User: Which surface of the target, a DUF2958 domain-containing protein, does this nanobody cover?

Target: MKLLTKAQYDRLIANGLKQGPVRGTPDEIDFEPVVKLFNPAGLGTWLLTELDPECPDIAFGLCDLGYPELGSVSISELESVRGPLGLGIERDLQWTAKKTLMAYAREASTAGRIVS

Starting nanobody: DVQLVESGGGLVQPGGSLRLSCAASGFTVSSSIMGWFRQAPGKEREFIGAINGGGGYTYYADSEQGRFTISRDNSKNTLYLQMNSLRPEDTAVYYCAKARGSGRLKYFPFTADYWGQGTLVTVSS

In silico complex, binder last:
Amino acid sequence: MKLLTKAQYDRLIANGLKQGPVRGTPDEIDFEPVVKLFNPAGLGTWLLTELDPECPDIAFGLCDLGYPELGSVSISELESVRGPLGLGIERDLQWTAKKTLMAYAREASTAGRIVS
Amino acid sequence: DVQLVESGGGLVQPGGSLRLSCAASGFTVSSSIMGWFRQAPGKEREFIGAINGGGGYTYYADSEQGRFTISRDNSKNTLYLQMNSLRPEDTAVYYCAKARGSGRLKYFPFTADYWGQGTLVTVSS
């Protein structure tokens, strides 16, 4: 069960490569999320901007499991999730980012949830 | 067990200075992104600034006007906030915070996960 298309994977890796030289500095890049993942059976929304080129299983983004937070998540862990009726985490096929990750995070902090 | 304990708050006259301290335990201050927030009565918590682990880069809120400086002392495992030219509107409870990991300095306002109890700063004549 693959959560990322090749195009999304390539964009996430490209973003991670651009971020590498500036990571941990004030020059960090605020990307628009590339993909939205969600749990059809309950809590869980992920807006992802980057994969770590040194460890491509690790993505960065805005995650909401009942409380929105920015952080890292393992793609293989998300792919392994099984909920009621065997439902797993899904890619939102019709979603396109309208703003940067930081803008989504700011909105989510006020709302108490990701508004996407 | 991560703990953050702020100190150094108190009453100060306008134009004065204070240095706040944040004593950390359960982790090494140079290995994490840390920073300062404040919350005035009846207002939302406001980001002040952050310092990354390792390299010592700092990032301040756009609203900061150069009066506050973040630093750390690795030998004492302590984070500092130097506040100069204090004004009555700086009256607030000041919180030290630590990120859950990740080297994302600019995103610290949204990755801060561990908090101290706060120290009160009152700026009044």

Model: It covers a loop, neighbouring strands and a helix, mostly with CDR3. Structures and binding changes here are all predictions, not measurements. Numbering is sequential along each chain, and mutations are always the binder's.

User: The first trial changes asparagine 52 to serine, glycine 53 to alanine, alanine 99 to glycine and threonine 111 to serine. What happens?

Model: Asn52 hydrogen-bonds to target Gly24 and Thr111 touches target Leu70; the others lack steady contacts. Predicted affinity holds level, so the start remains the reference. Both contacts fade, suggesting neither is essential.

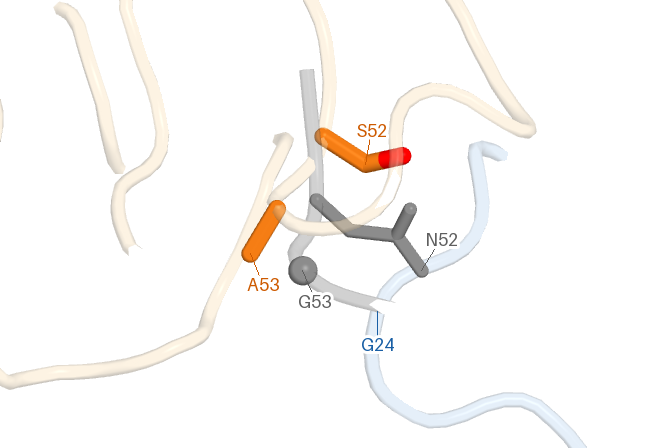
Asparagine 52 to serine and glycine 53 to alanine, with target Gly24 (old side chains gray, new orange, target blue). Throughout, dashed lines are the polar contacts of just the one model drawn; only those that persist from model to model count as bonds in the text.

User: And serine 102 to tyrosine, glycine 103 to glutamate, arginine 104 to leucine and tyrosine 107 to glutamate?

Model: The first two graze the target. Arg104 salt-bridges target Glu50, while Tyr107 hydrogen-bonds to target Ile29 and Asp30 and covers Phe60, Leu70, Leu101 and Met102. The variant scores far below the reference, with no reliable pose. Losing the bridge and putting charge against a hydrophobic patch may both hurt.

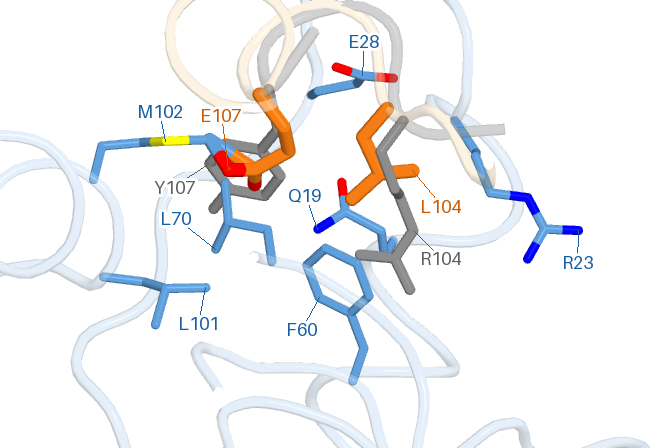
Tyrosine 107 to glutamate and arginine 104 to leucine, with target Arg23, Phe60 and Leu70.

User: What about glycine 101 to aspartate?

Model: Gly101 has no lasting contact. Predicted affinity increases, making this the reference. Asp101 has none either, but binder Gly103 gains a hydrogen bond to target Arg23, and binder Lys106 now rests on target Pro26. The effect may run through loop shape.

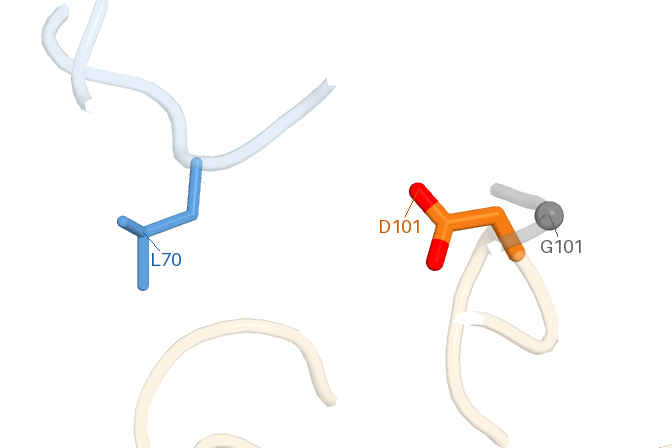
Glycine 101 to aspartate, with target Leu70.

User: Asparagine 52 to serine, glycine 53 to proline, tyrosine 107 to methionine and phenylalanine 110 to tyrosine?

Model: Asn52 holds target Gly24, Gly53 nothing, and Tyr107 target Asp30 and the hydrophobic patch. Phe110 lies against target Leu70, Met102, Ala105 and Arg106. This comes out behind in the prediction. Met107 lacks the Asp30 bond and Tyr110 misses Leu70, but no single mutation can be blamed.

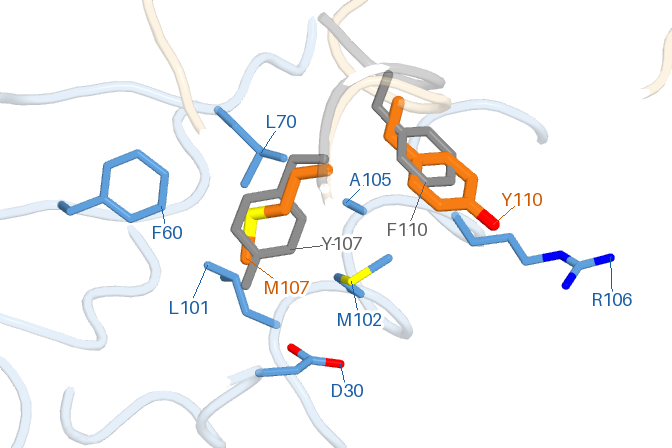
Tyrosine 107 to methionine and phenylalanine 110 to tyrosine, with target Asp30, Leu70 and Met102.

User: And tyrosine 107 to methionine alone?

Model: The ring covers the patch and bonds to target Asp30. The variant scores alongside the reference, which stays. Methionine still reaches target Phe60, Leu70 and Met102, so hydrophobic packing probably matters more than that bond.

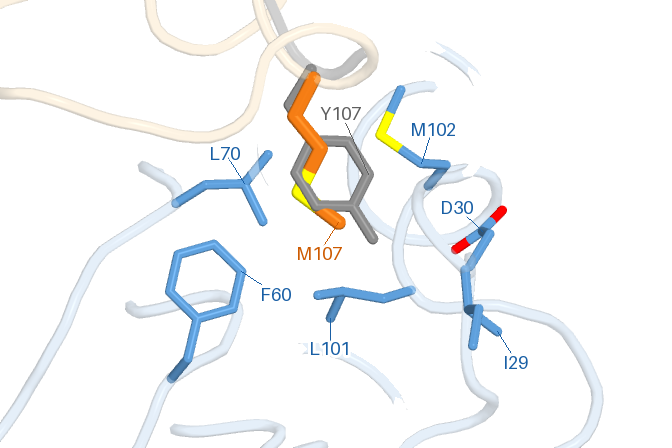
Tyrosine 107 to methionine, with target Asp30, Phe60 and Leu70.

User: How about alanine 99 to glycine with phenylalanine 110 to tyrosine?

Model: Ala99 has no steady partner; Phe110 spans target Leu70 and the helix. The pair scores above the reference and replaces it. Tyr110 keeps that packing, reaches target Ser109 and hydrogen-bonds to target Arg106. Its hydroxyl plausibly helps, though Gly99 may contribute.

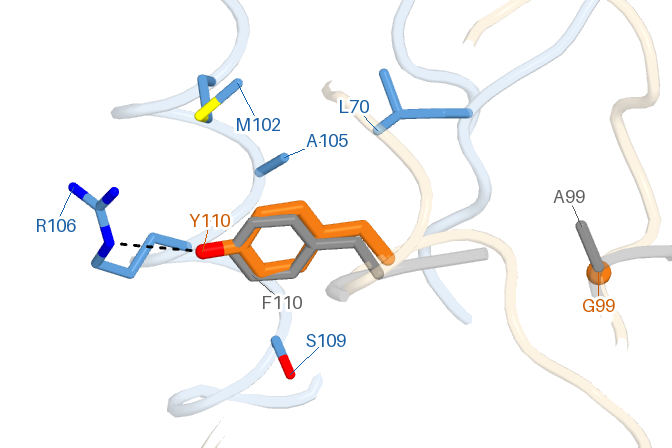
Phenylalanine 110 to tyrosine and alanine 99 to glycine, with target Arg106 and Ser109.

User: Isoleucine 33 to threonine, tyrosine 107 to methionine, proline 109 to methionine and threonine 111 to serine?

Model: Only Tyr107, on target Asp30 and the patch, and Thr111, on target Leu70, make steady contact. This comes out ahead in the prediction and becomes the reference. Backbone hydrogen bonds form from Met107 to target Glu28 and from Tyr110 to target Leu70, while Asn52 and Tyr110 lose their earlier ones. CDR3 may settle better, through any of the four mutations.

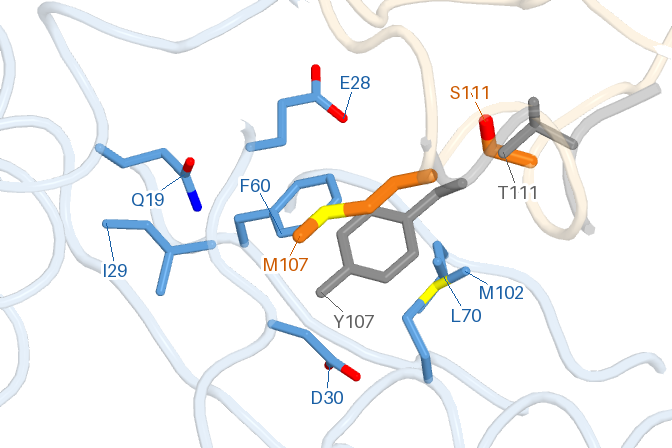
Tyrosine 107 to methionine and threonine 111 to serine, with target Glu28, Phe60 and Leu70.

User: What does asparagine 52 to alanine do?

Model: Asn52 now just leans on target Gly24. Predicted affinity is essentially unchanged, and the reference stands. Alanine makes the same contact, so the amide seems dispensable.

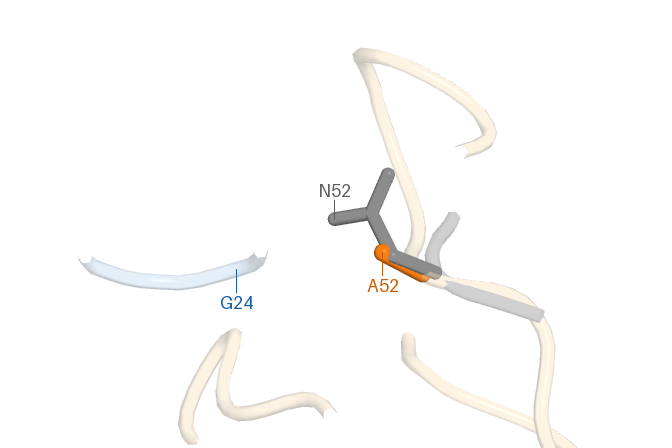
Asparagine 52 to alanine, with target Gly24.

User: Aspartate 101 to tyrosine with arginine 104 to lysine?

Model: Asp101 brushes target Ser72; Arg104 bridges to target Glu50 and lies against Arg23, Glu28 and Phe60. Predicted affinity decreases. Lysine keeps the bridge and packing, and Tyr101 has no steady partner, so contacts explain little.

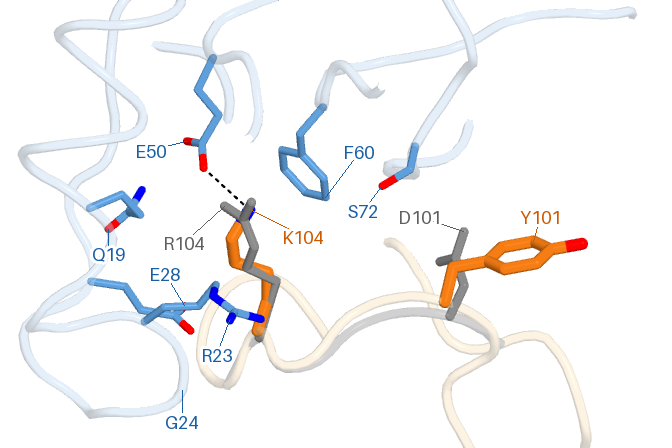
Arginine 104 to lysine and aspartate 101 to tyrosine, with target Glu50 and Ser72.

User: Tyrosine 57 to phenylalanine, aspartate 101 to threonine, arginine 104 to histidine and methionine 107 to tryptophan?

Model: Respectively, the originals meet target Thr25 and Pro26, Ser72, Glu50, and Glu28 plus the patch. This falls far behind in the prediction. Phe57 keeps its contacts, but His104 trades the salt bridge for a hydrogen bond, and Trp107 loses target Phe60 and the Glu28 bond. Lost charge and excess bulk are plausible causes.

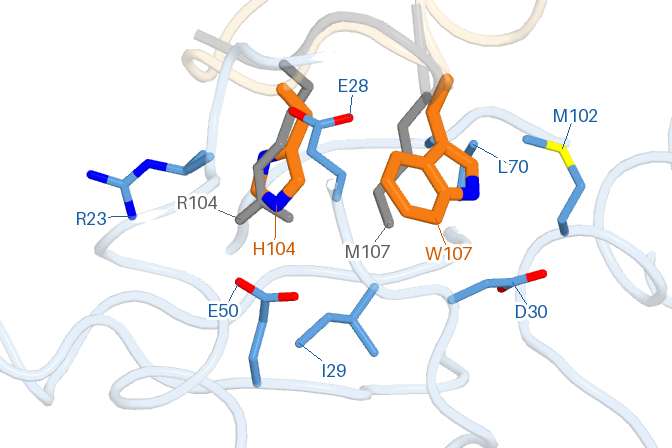
Methionine 107 to tryptophan and arginine 104 to histidine, with target Glu28 and Glu50.

User: And leucine 105 to asparagine with methionine 109 to leucine?

Model: Leu105 lines target Gly24, Thr25 and Pro26, its backbone bonding to Glu28; Met109 skims target Met102. Predicted affinity decreases sharply, and no dependable pose emerges. Turning the well-packed leucine polar is the likelier cause.

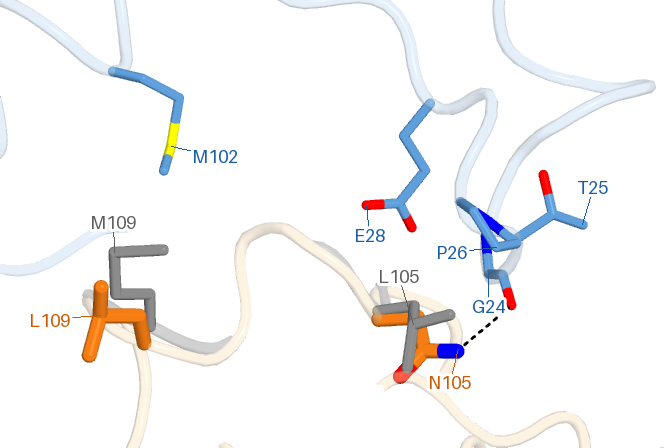
Leucine 105 to asparagine and methionine 109 to leucine, with target Pro26 and Met102.

User: Aspartate 101 to threonine with alanine 112 to proline?

Model: Asp101 grazes target Ser72, and Ala112 has no stable contact. The pair scores below the reference. Neither replacement engages the target, so contacts leave this unexplained; proline might strain the loop.

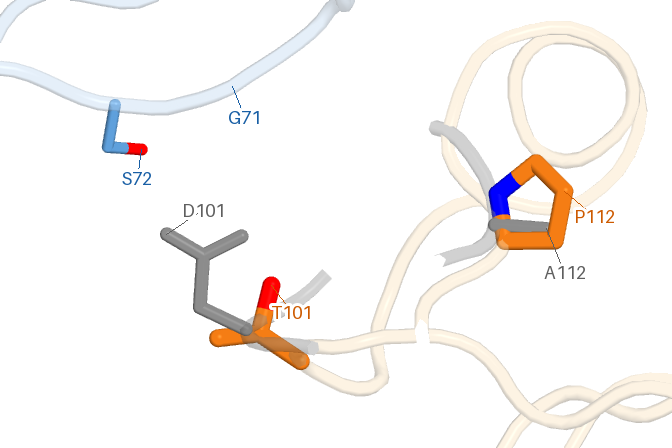
Aspartate 101 to threonine and alanine 112 to proline, with target Gly71 and Ser72.

User: What of arginine 104 to lysine, leucine 105 to isoleucine, lysine 106 to valine and tyrosine 110 to threonine?

Model: Arg104 holds target Glu50, Leu105 the target loop, and Tyr110 the helix; Lys106 hydrogen-bonds to target Pro26 and Glu28. The variant scores far below the reference and cannot be placed confidently. Three beta-branched residues may distort CDR3 while removing contacts.

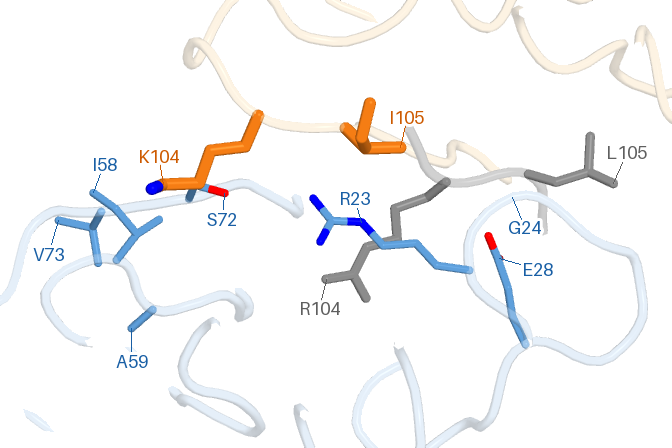
Arginine 104 to lysine and leucine 105 to isoleucine, overlaid on the earlier design's pose, with target Arg23 and Glu28.

User: Tyrosine 57 to phenylalanine, glycine 103 to alanine, arginine 104 to glutamate and leucine 105 to isoleucine?

Model: Tyr57 and Leu105 cover the target loop, Gly103 bonds to target Gly24's backbone, and Arg104 pairs with target Glu50. Predicted affinity decreases greatly, leaving the pose uncertain. Glutamate could repel Glu50, though its effect is not isolated.

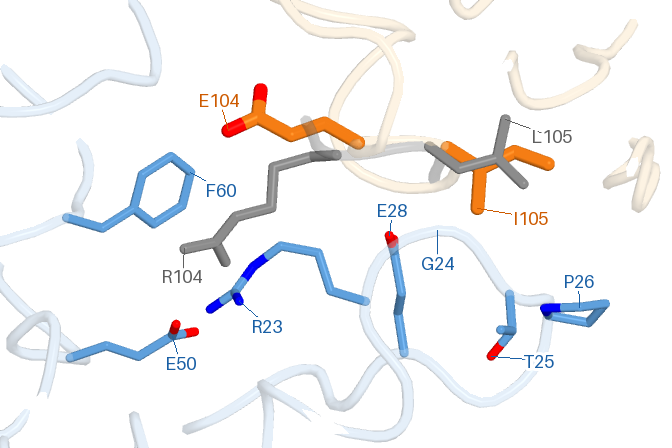
Arginine 104 to glutamate and leucine 105 to isoleucine, with target Pro26 and Glu50.

User: And asparagine 52 to serine alone?

Model: Asn52 rests against target Gly24. The prediction is roughly a tie, so the reference stays. Serine hydrogen-bonds to that glycine's backbone, apparently without net benefit.

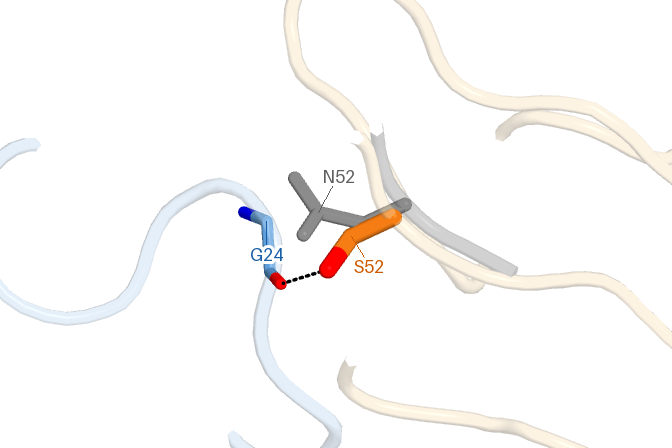
Asparagine 52 to serine, with target Gly24.

User: Which design is best overall, and what does this target want?

Model: The seventh trial's design, whose predicted affinity is far above the start's: DVQLVESGGGLVQPGGSLRLSCAASGFTVSSSTMGWFRQAPGKEREFIGAINGGGGYTYYADSEQGRFTISRDNSKNTLYLQMNSLRPEDTAVYYCAKGRDSGRLKMFMYSADYWGQGTLVTVSS

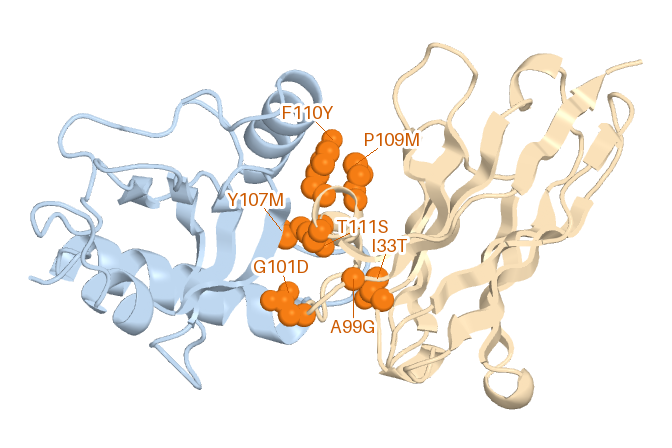
The final complex, target pale blue and binder pale orange, with changed side chains as orange spheres.

It carries Thr33, Gly99, Asp101, Met107, Met109, Tyr110 and Ser111.

The predictions favor an interface carried by CDR3: arginine at 104 facing target Glu50, leucine at 105 along the target loop, and lysine at 106 bonding to that loop's backbone. They favor methionine or tyrosine at 107 over target Phe60, Leu70 and Met102, and an aromatic ring at 110 against the helix. Aspartate at 101 helps despite little contact, while position 52 accepts asparagine, serine or alanine.

The warnings come from combined mutations and are less certain: avoid replacing Arg104, polar or beta-branched residues at 105, and charge or extra bulk at 107.